Antibody Fv mutations against a Mesorhizobium plasmid stabilization protein

The starting design was an antibody Fv modelled against a plasmid stabilization protein from an unclassified Mesorhizobium. All complexes described here were computed, and the binding outcomes drawn from them are predictions, not measurements.

Target: MKTIILSVSAARDLDNLPADIREQVSEGLIAYAVTGSGDVKRLSGRDGYRLRIGRYRVIFDEDRATILAIYIGKRETTTYSRP

Starting design: VH: EVQLVQSGAEVKKPGSSVKVSCKASGGTFRMYVISWVRQAPGQGLEWMGGILLILDTANYAQKFQGRVTITADESTSTAYMELSSLRSEDTAVYYCARGDGALPRGIVSWGQGTLVTVSS VL: NFMLTQPHSVSESPGKTVTISCTRSSGSIGDGYVYWYQQRPGSAPTTVIYRDDKRPSGVPDRFSGSIDSSSNSASLTISGLKTEDEADYYCQSSDSKLRILVFGGGTKLTVL

A model of the two together, with the target as the first chain:
Amino acid sequence: MKTIILSVSAARDLDNLPADIREQVSEGLIAYAVTGSGDVKRLSGRDGYRLRIGRYRVIFDEDRATILAIYIGKRETTTYSRP
Amino acid sequence: EVQLVQSGAEVKKPGSSVKVSCKASGGTFRMYVISWVRQAPGQGLEWMGGILLILDTANYAQKFQGRVTITADESTSTAYMELSSLRSEDTAVYYCARGDGALPRGIVSWGQGTLVTVSS
Amino acid sequence: NFMLTQPHSVSESPGKTVTISCTRSSGSIGDGYVYWYQQRPGSAPTTVIYRDDKRPSGVPDRFSGSIDSSSNSASLTISGLKTEDEADYYCQSSDSKLRILVFGGGTKLTVL
């Protein structure tokens, strides 16, 4: 089981989601941290990964102990320019 | 391809401070860790510390805790390492290095190095 | 918290294979990824192995990395040795909870 850390941006993104979507995204992240299961792909041409949860995605990096959530957005906003 | 270009060589007196800069080009600056590694003449590589830009936090090797400060300026894509209370044994080449992703795990790109000489 | 121990030097003839060991003093070698750096005299280091066994673009496939849990060590193996491989080699691992990097002492490879 890995520790989940949210960046300031990811925490704000999560907080801004509708309550049911926030719960869904949180549960998807927790399930990934516990089981390693999820719709995960490596980002093209960059370090990091994306975890898809419904219409949303979490951009993250990970090592053997930690999942660092970088930002969270809708899939239709893939041009979303976030650090 | 991320490139790291460091400031030039410095000669310092014991008891003073030095601040070395490291400008990154390429990639998204806040998406990676910047580490600082030094190498005294004839010696091995020694990790001093690093800054996790996405979390705006720095971590330091215990040996340097209290003497080293690592910062970054995102607007200029530049990291800095400042080492205070310099001694002759701080004479070394100081490297900045781009980490493998946003978490501190290892290094994938190295700066050219900055020689800092501490002499009276 | 832990140390990484490497042999001080190794040597081998051109065309042969050399293995450089990197032994972790406490905790498991598998608790963090292992990286290998090559440093030729007068030059900055370059990364030759990342995340235990992966090669960056441009690094020949005769360089390989491996992990051995039973000896609590990592290894860099260079096959088909060339004189240009003569360099210092460093292993490095991390403590992800403390967010620190730990370097081995380095190994001087001589190609005779």
């Amino acid at each position: 089981m890995k520790t989940i850390i949210l960046s300031v941006s990811a925490a704000r993104d999560l907080d801004n989601l509708p309550a049911d979507i926030r719960e869904q995204v949180s549960e998807g992240l927790i399930a990934y941290a516990v089981t390693g299961s999820g719709d995960v792909k490596r980002l093209s041409g960059r370090d990091g990964y994306r975890l898809r949860i419904g219409r949303y995605r979490v951009i993250f990096d990970e090592d053997r102990a930690t999942i660092l959530a970088i930002y969270i957005g809708k899939r239709e906003t893939t041009t979303y320019s976030r650090p | 391809e991320v490139q790291l270009v460091q400031s030039g060589a410095e000669v310092k007196k014991p008891g003073s401070s030095v601040k070395v800069s490291c400008k990154a080009s390429g990639g998204t600056f806040r998406m990676y860790v910047i580490s600082w590694v030094r190498q005294a003449p004839g010696q091995g590589l020694e990790w001093m510390g690093g800054i996790l830009l996405i979390l705006d936090t720095a971590n330091y090797a215990q040996k340097f805790q209290g003497r080293v400060t690592i910062t970054a300026d995102e607007s200029t894509s530049t990291a800095y390492m400042e080492l205070s209370s310099l001694r002759s044994e701080d004479t070394a080449v100081y490297y900045c290095a781009r980490g493998d992703g946003a978490l501190p795990r290892g290094i994938v790109s190295w700066g050219q190095g900055t020689l800092v000489t501490v002499s009276s | 918290n832990f140390m990484l121990t490497q042999p001080h030097s190794v040597s081998e003839s051109p065309g042969k294979t050399v293995t450089i060991s990197c032994t972790r003093s406490s905790g498991s070698i598998g608790d963090g990824y292992v990286y290998w750096y090559q440093q030729r005299p007068g030059s900055a280091p370059t990364t030759v192995i990342y995340r235990d066994d992966k090669r960056p673009s441009g690094v020949p496939d005769r360089f390989s990395g491996s992990i051995d849990s039973s000896s609590n060590s990592a290894s860099l193996t260079i096959s088909g040795l060339k004189t240009e491989d003569e360099a210092d080699y460093y292993c490095q691992s991390s403590d992800s909870k403390l967010r620190i990097l730990v370097f081995g002492g380095g190994t001087k490879l001589t190609v005779l």

Residues are numbered sequentially along each chain, not by an antibody scheme. In CDR-H3, heavy Leu103 lay against target Asp61, Glu62, Asp63, Thr66 and Leu68. Heavy Arg105 formed a salt bridge with target Asp61 and a hydrogen bond to the Glu62 backbone, while the backbone of heavy Ala102 also bonded to Asp61. Target Asp47 paired with heavy Arg98 but sat near the like charge of heavy Asp100. Heavy Met31, Ile54 and Leu55 covered a nonpolar patch made of target Ile5, Leu68, Ile70 and Pro83.

Light Gly30, Tyr33 and Asp52 gathered around target Arg64. Light Arg51 hydrogen-bonded to target Tyr49, close to the positive charge of target Arg42.

The first mutant, heavy Leu103→Asn/light Gly32→Glu, was predicted to be very harmful. It put a polar amide where leucine had met the target's Asp61–Leu68 stretch, and an acid where glycine had grazed target Arg64. No reliable pose emerged, and the two effects could not be separated.

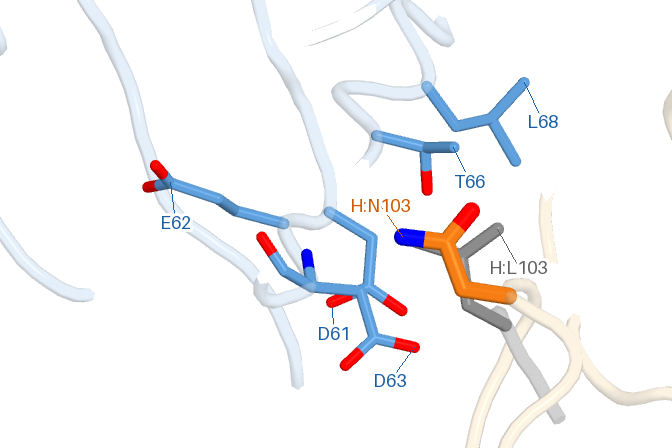
Heavy Leu103→Asn, with the old side chain gray, the new one orange, and target Asp61, Glu62, Asp63, Thr66 and Leu68 blue. Throughout, dashed lines are the polar contacts of just the one model drawn; a bond that most other predictions lack is treated as absent in the text.

Light Tyr33→Ser was predicted to be helpful. The tyrosine had rested on target Arg64, whereas serine made no lasting contact. The salt bridge from light Asp52 to that arginine also disappeared, while heavy Ile54 gained contact with target Ser7. These changes did not readily explain the improvement. The mutant became the baseline.

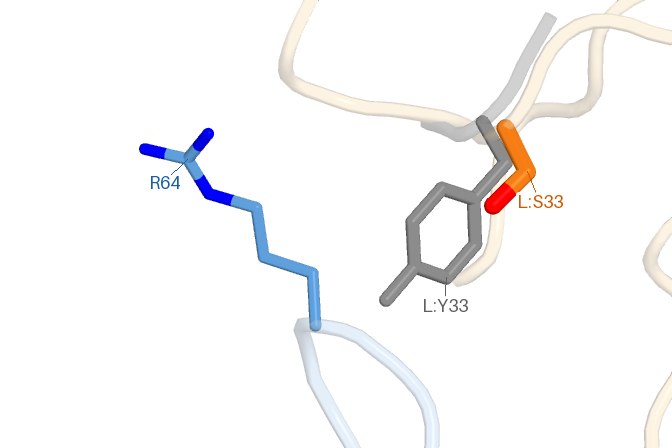
Light Tyr33→Ser beside target Arg64.

For heavy Ile54→Ala/Leu103→His, the predicted effect was strongly harmful. Alanine shortened a side chain that had touched target Ser7 and Leu68, and histidine replaced leucine with a polar ring. Both could have weakened the packing around target Leu68, but the complex was too uncertain to show this.

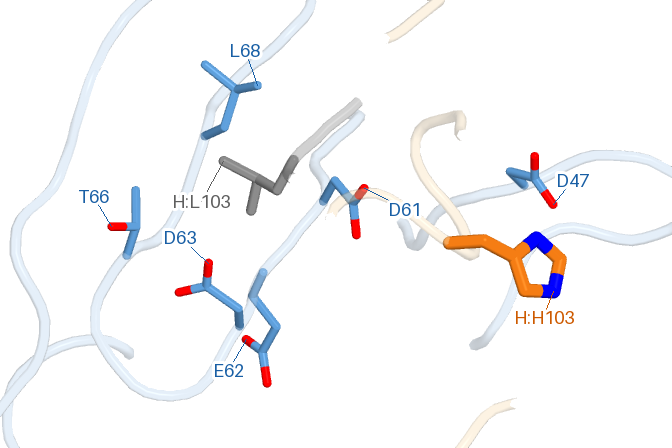
Heavy Leu103→His laid onto the earlier design's pose, with target Asp47, Asp61, Glu62, Asp63, Thr66 and Leu68.

Heavy Arg30→Lys/Leu55→Gln was also predicted to be very harmful. Arginine had only brushed target Ser9, and lysine found no steady partner. Glutamine kept leucine's contact with target Ile5 and added a hydrogen bond to the Leu6 backbone, but no longer packed against Leu68. Light Arg51 also lost its bond to target Tyr49. The new hydrogen bond may have been poor compensation for nonpolar packing, although neither mutation was tested alone.

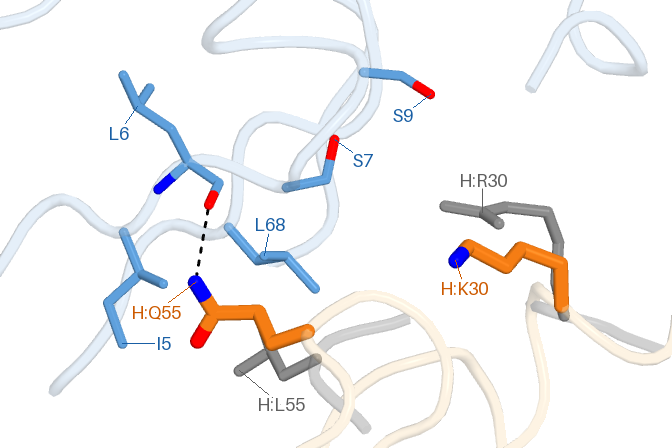
Heavy Arg30→Lys/Leu55→Gln with target Ile5, Leu6, Ser7, Ser9 and Leu68.

Heavy Leu103→Tyr/Arg105→Ile came out as severely harmful in the prediction. A bulky ring replaced leucine, and isoleucine removed the charge that had paired with target Asp61. Either could have mattered, and there was no dependable pose to inspect.

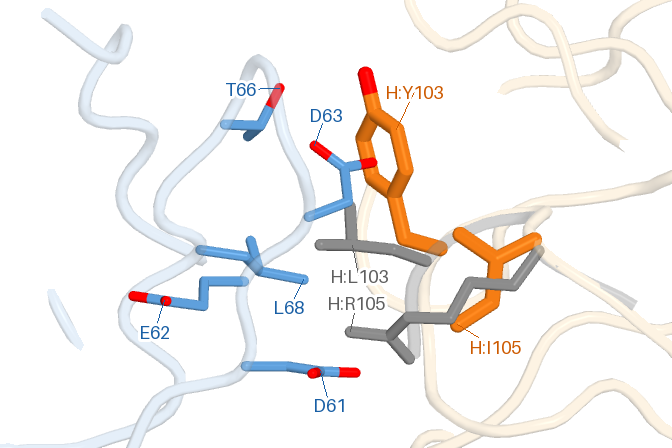
Heavy Leu103→Tyr/Arg105→Ile laid onto the earlier design's pose, with target Asp61, Glu62, Asp63, Thr66 and Leu68.

Heavy Leu103→Val/light Asp31→Gly was predicted to have a large harmful effect. In the baseline, light Asp31 formed a salt bridge with target Arg64, which glycine could not supply. Valine was nonpolar like leucine but had less reach. The mutant could not be placed on the target with confidence.

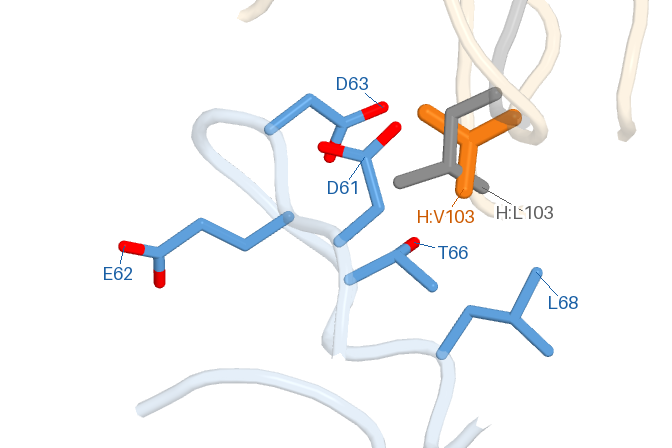
Heavy Leu103→Val with target Asp61, Glu62, Asp63, Thr66 and Leu68.

On its own, heavy Leu103→Arg was predicted to be very harmful. A positive charge might have seemed suited to target Asp61, Glu62 and Asp63, yet no well-defined complex resulted. This suggested that leucine's fit against target Thr66, Leu68 and the carbon atoms of those acids mattered more than matching their charge.

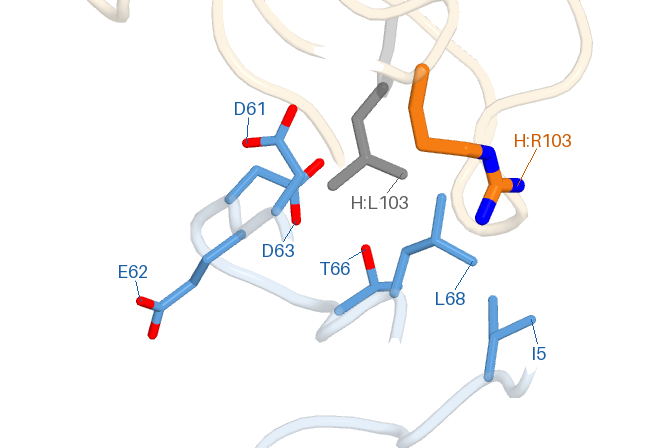
Heavy Leu103→Arg among target Ile5, Asp61, Glu62, Asp63, Thr66 and Leu68.

Heavy Leu103→Val, now as a single mutation, was again predicted to be strongly harmful. The pose was uncertain even with light Asp31 intact, so valine was enough to cause a large loss. Being shorter and branched nearer the backbone, it probably could not fill the space that leucine had occupied.

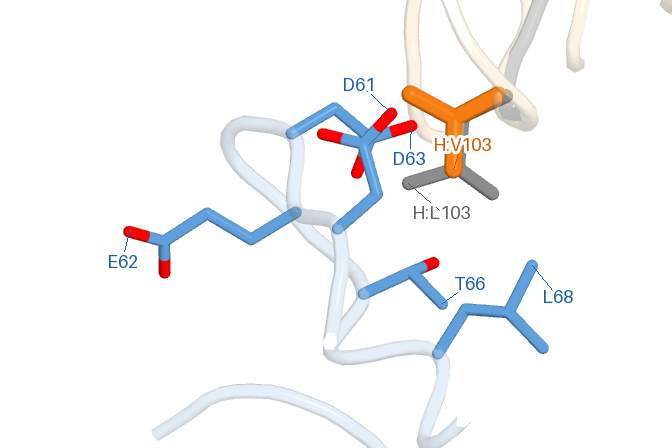
Heavy Leu103→Val beside target Asp61, Glu62, Asp63, Thr66 and Leu68.

The predicted effect of heavy Leu103→Met was likewise very harmful. Here the complex held a pose, with methionine touching target Asp61, Thr66 and Leu68 but missing leucine's contacts with Glu62 and Asp63. Together with valine, this implied that the site selected for shape as well as nonpolar character.

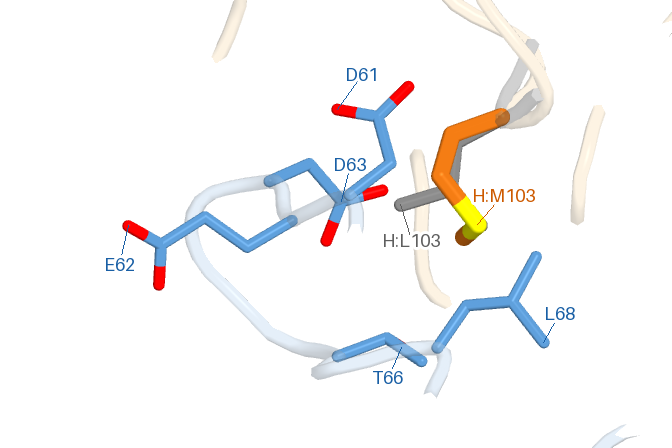
Heavy Leu103→Met with target Asp61, Glu62, Asp63, Thr66 and Leu68.

Heavy Leu103→Asp/light Arg51→Met was predicted to be severely harmful. Aspartate brought a negative charge to a position facing the target's acids, and methionine gave up the group that had bonded to target Tyr49. Repulsion was plausible, but without a trustworthy pose the cause stayed open.

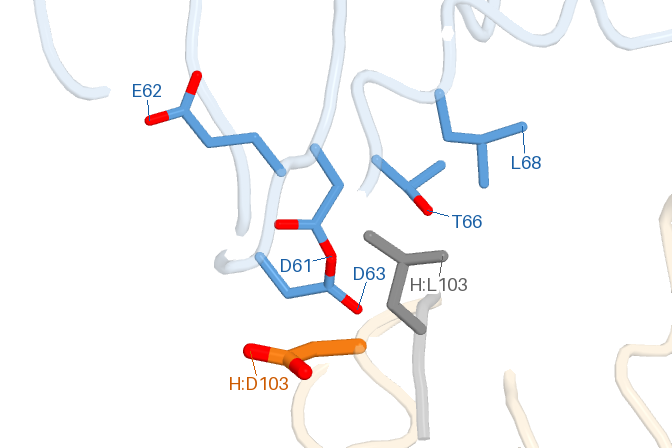
Heavy Leu103→Asp laid onto the earlier design's pose, with target Asp61, Glu62, Asp63, Thr66 and Leu68.

Heavy Thr28→Asp was predicted to be harmless, about level with the baseline. Threonine had leaned on target Pro83, while aspartate made no persistent contact, so that interaction appeared dispensable. The mutation was not carried forward.

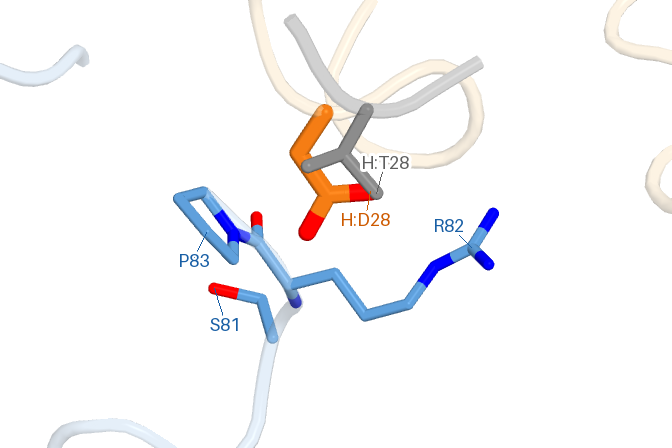
Heavy Thr28→Asp near target Ser81, Arg82 and Pro83.

Heavy Met31→Phe/Leu103→His was, by prediction, very harmful. Phenylalanine put a rigid ring where methionine had lain against target Ile70, and histidine again took the place of leucine. The complex did not settle into a clear pose. Histidine was the likelier cause, given the earlier losses at that position, but phenylalanine's own effect remained unknown.

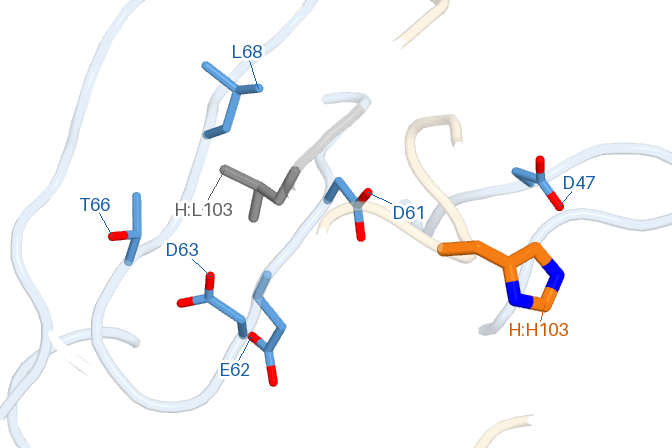
Heavy Leu103→His laid onto the earlier design's pose, with target Asp47, Asp61, Glu62, Asp63, Thr66 and Leu68.

With heavy Arg30→Phe/light Asp31→Thr, the predicted effect was harmful. Phenylalanine exchanged a glancing contact with target Ser9 for packing against target Tyr71, but threonine reduced the salt bridge with target Arg64 to a faint touch. The lost charge pair may have outweighed the aromatic contact, though the pair of mutations left that unresolved.

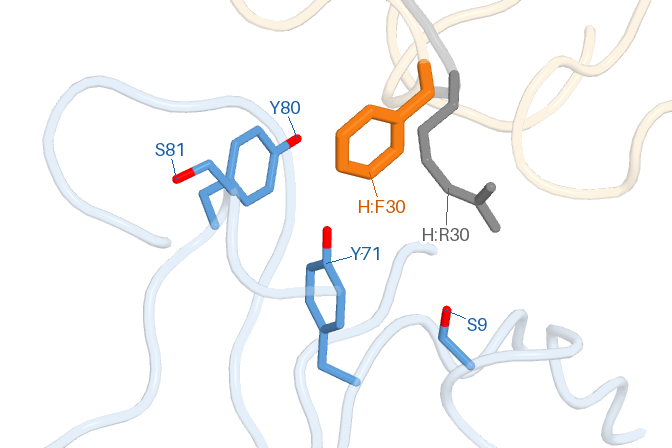
Heavy Arg30→Phe with target Ser9, Tyr71, Tyr80 and Ser81.

Heavy Met31→Tyr/Arg105→Lys was predicted to be helpful. Tyrosine kept methionine's contact with target Ile70, and also lay against Pro83 and hydrogen-bonded to its backbone. Lysine preserved the salt bridge with target Asp61 and the bond to the Glu62 backbone, and added contact with Asp63. Elsewhere, the backbone of heavy Leu103 gained a hydrogen bond to target Asp61, while light Arg51 lost its bond to target Tyr49. Keeping the old contacts at both positions while adding new ones probably helped, but neither mutation could be credited alone. Both entered the baseline.

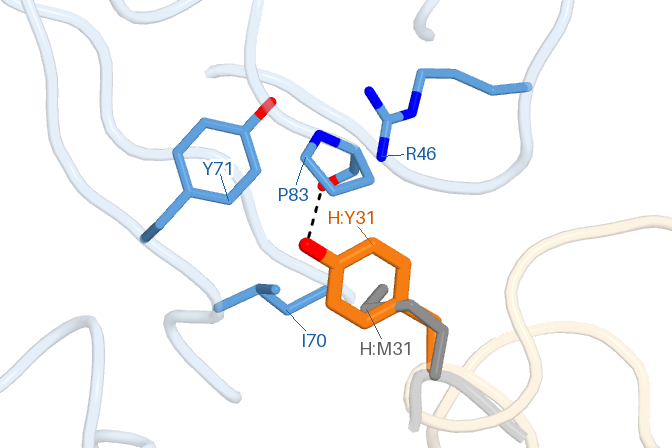
Heavy Met31→Tyr with target Arg46, Ile70, Tyr71 and Pro83.

For heavy Pro104→Leu/light Ser33→Tyr, the predicted effect was again helpful. The restored tyrosine rested on target Asp63 and Arg64, where serine had made no lasting contact. Neither proline nor leucine at heavy position 104 touched the target consistently, though removing proline may have let CDR-H3 adjust. Heavy Asp100 no longer sat near the like charge of target Asp47, and heavy Ile54 lost its contact with target Leu68. Since removing this same tyrosine had been favored earlier, either its value depended on its neighbors or the gain came from the leucine. This mutant became the baseline.

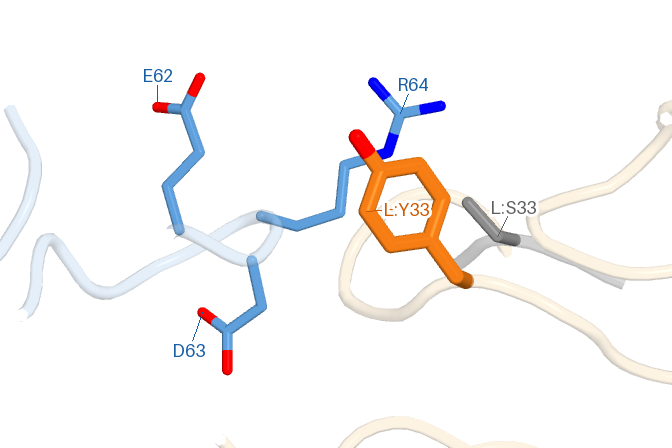
Light Ser33→Tyr beside target Glu62, Asp63 and Arg64.

Heavy Arg30→His/Leu103→Glu was predicted to be strongly harmful. Histidine gave up arginine's faint contact with target Pro83. Glutamate retained most of leucine's contacts and added hydrogen bonds to target Thr66 and the Asp63 backbone, and heavy Ile54 regained contact with target Leu68. However, the new negative charge lay close to target Asp61 and Asp63. That repulsion, along with the loss of leucine's nonpolar shape, probably outweighed the added bonds.

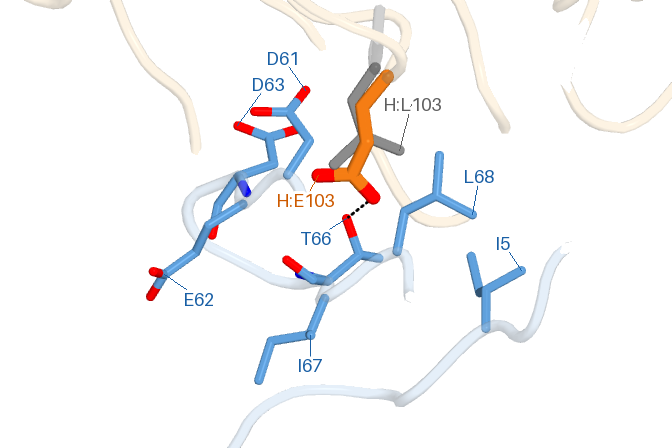
Heavy Leu103→Glu with target Ile5, Asp61, Glu62, Asp63, Thr66, Ile67 and Leu68.

The best design overall carried heavy Met31→Tyr/Pro104→Leu/Arg105→Lys, with light Tyr33 back as it had begun. It was predicted to bind far better than the starting design, and its interface was modelled with confidence. In that complex, heavy Tyr31 also hydrogen-bonded to target Arg46.

Final design: VH: EVQLVQSGAEVKKPGSSVKVSCKASGGTFRYYVISWVRQAPGQGLEWMGGILLILDTANYAQKFQGRVTITADESTSTAYMELSSLRSEDTAVYYCARGDGALLKGIVSWGQGTLVTVSS VL: NFMLTQPHSVSESPGKTVTISCTRSSGSIGDGYVYWYQQRPGSAPTTVIYRDDKRPSGVPDRFSGSIDSSSNSASLTISGLKTEDEADYYCQSSDSKLRILVFGGGTKLTVL

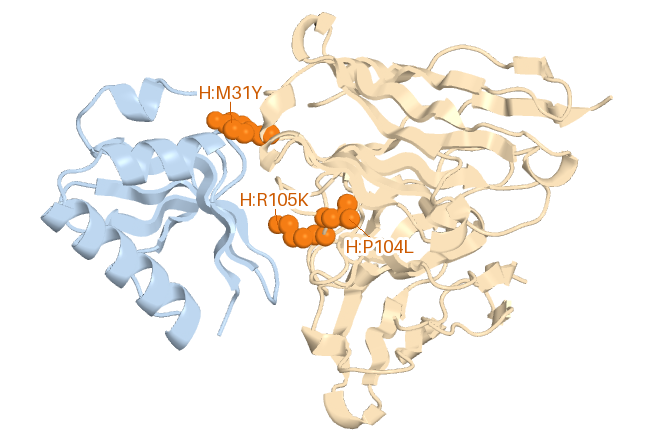
The whole final complex, with the target pale blue, the binder pale orange, and the side chains that differ from the start as orange spheres.

Above all, the predictions favored leucine at heavy position 103, fitted against target Asp61, Glu62, Asp63, Thr66 and Leu68. Every mutant that replaced it fared far worse, even with valine or methionine as the only change. Positive charge was better placed at heavy position 105, where lysine or arginine paired with target Asp61, while heavy Arg98 paired with target Asp47. Over the target's Ile5, Leu68, Ile70 and Pro83, the favored design had nonpolar heavy Ile54 and Leu55, plus a tyrosine at heavy position 31 able both to pack and to hydrogen-bond. Light Tyr33 and Asp52 offered target Arg64 a ring and an opposite charge. The predictions argued against any of the tested replacements for heavy Leu103 and, less firmly because the mutations came in pairs, against making heavy Leu55 polar or removing the acid at light position 31.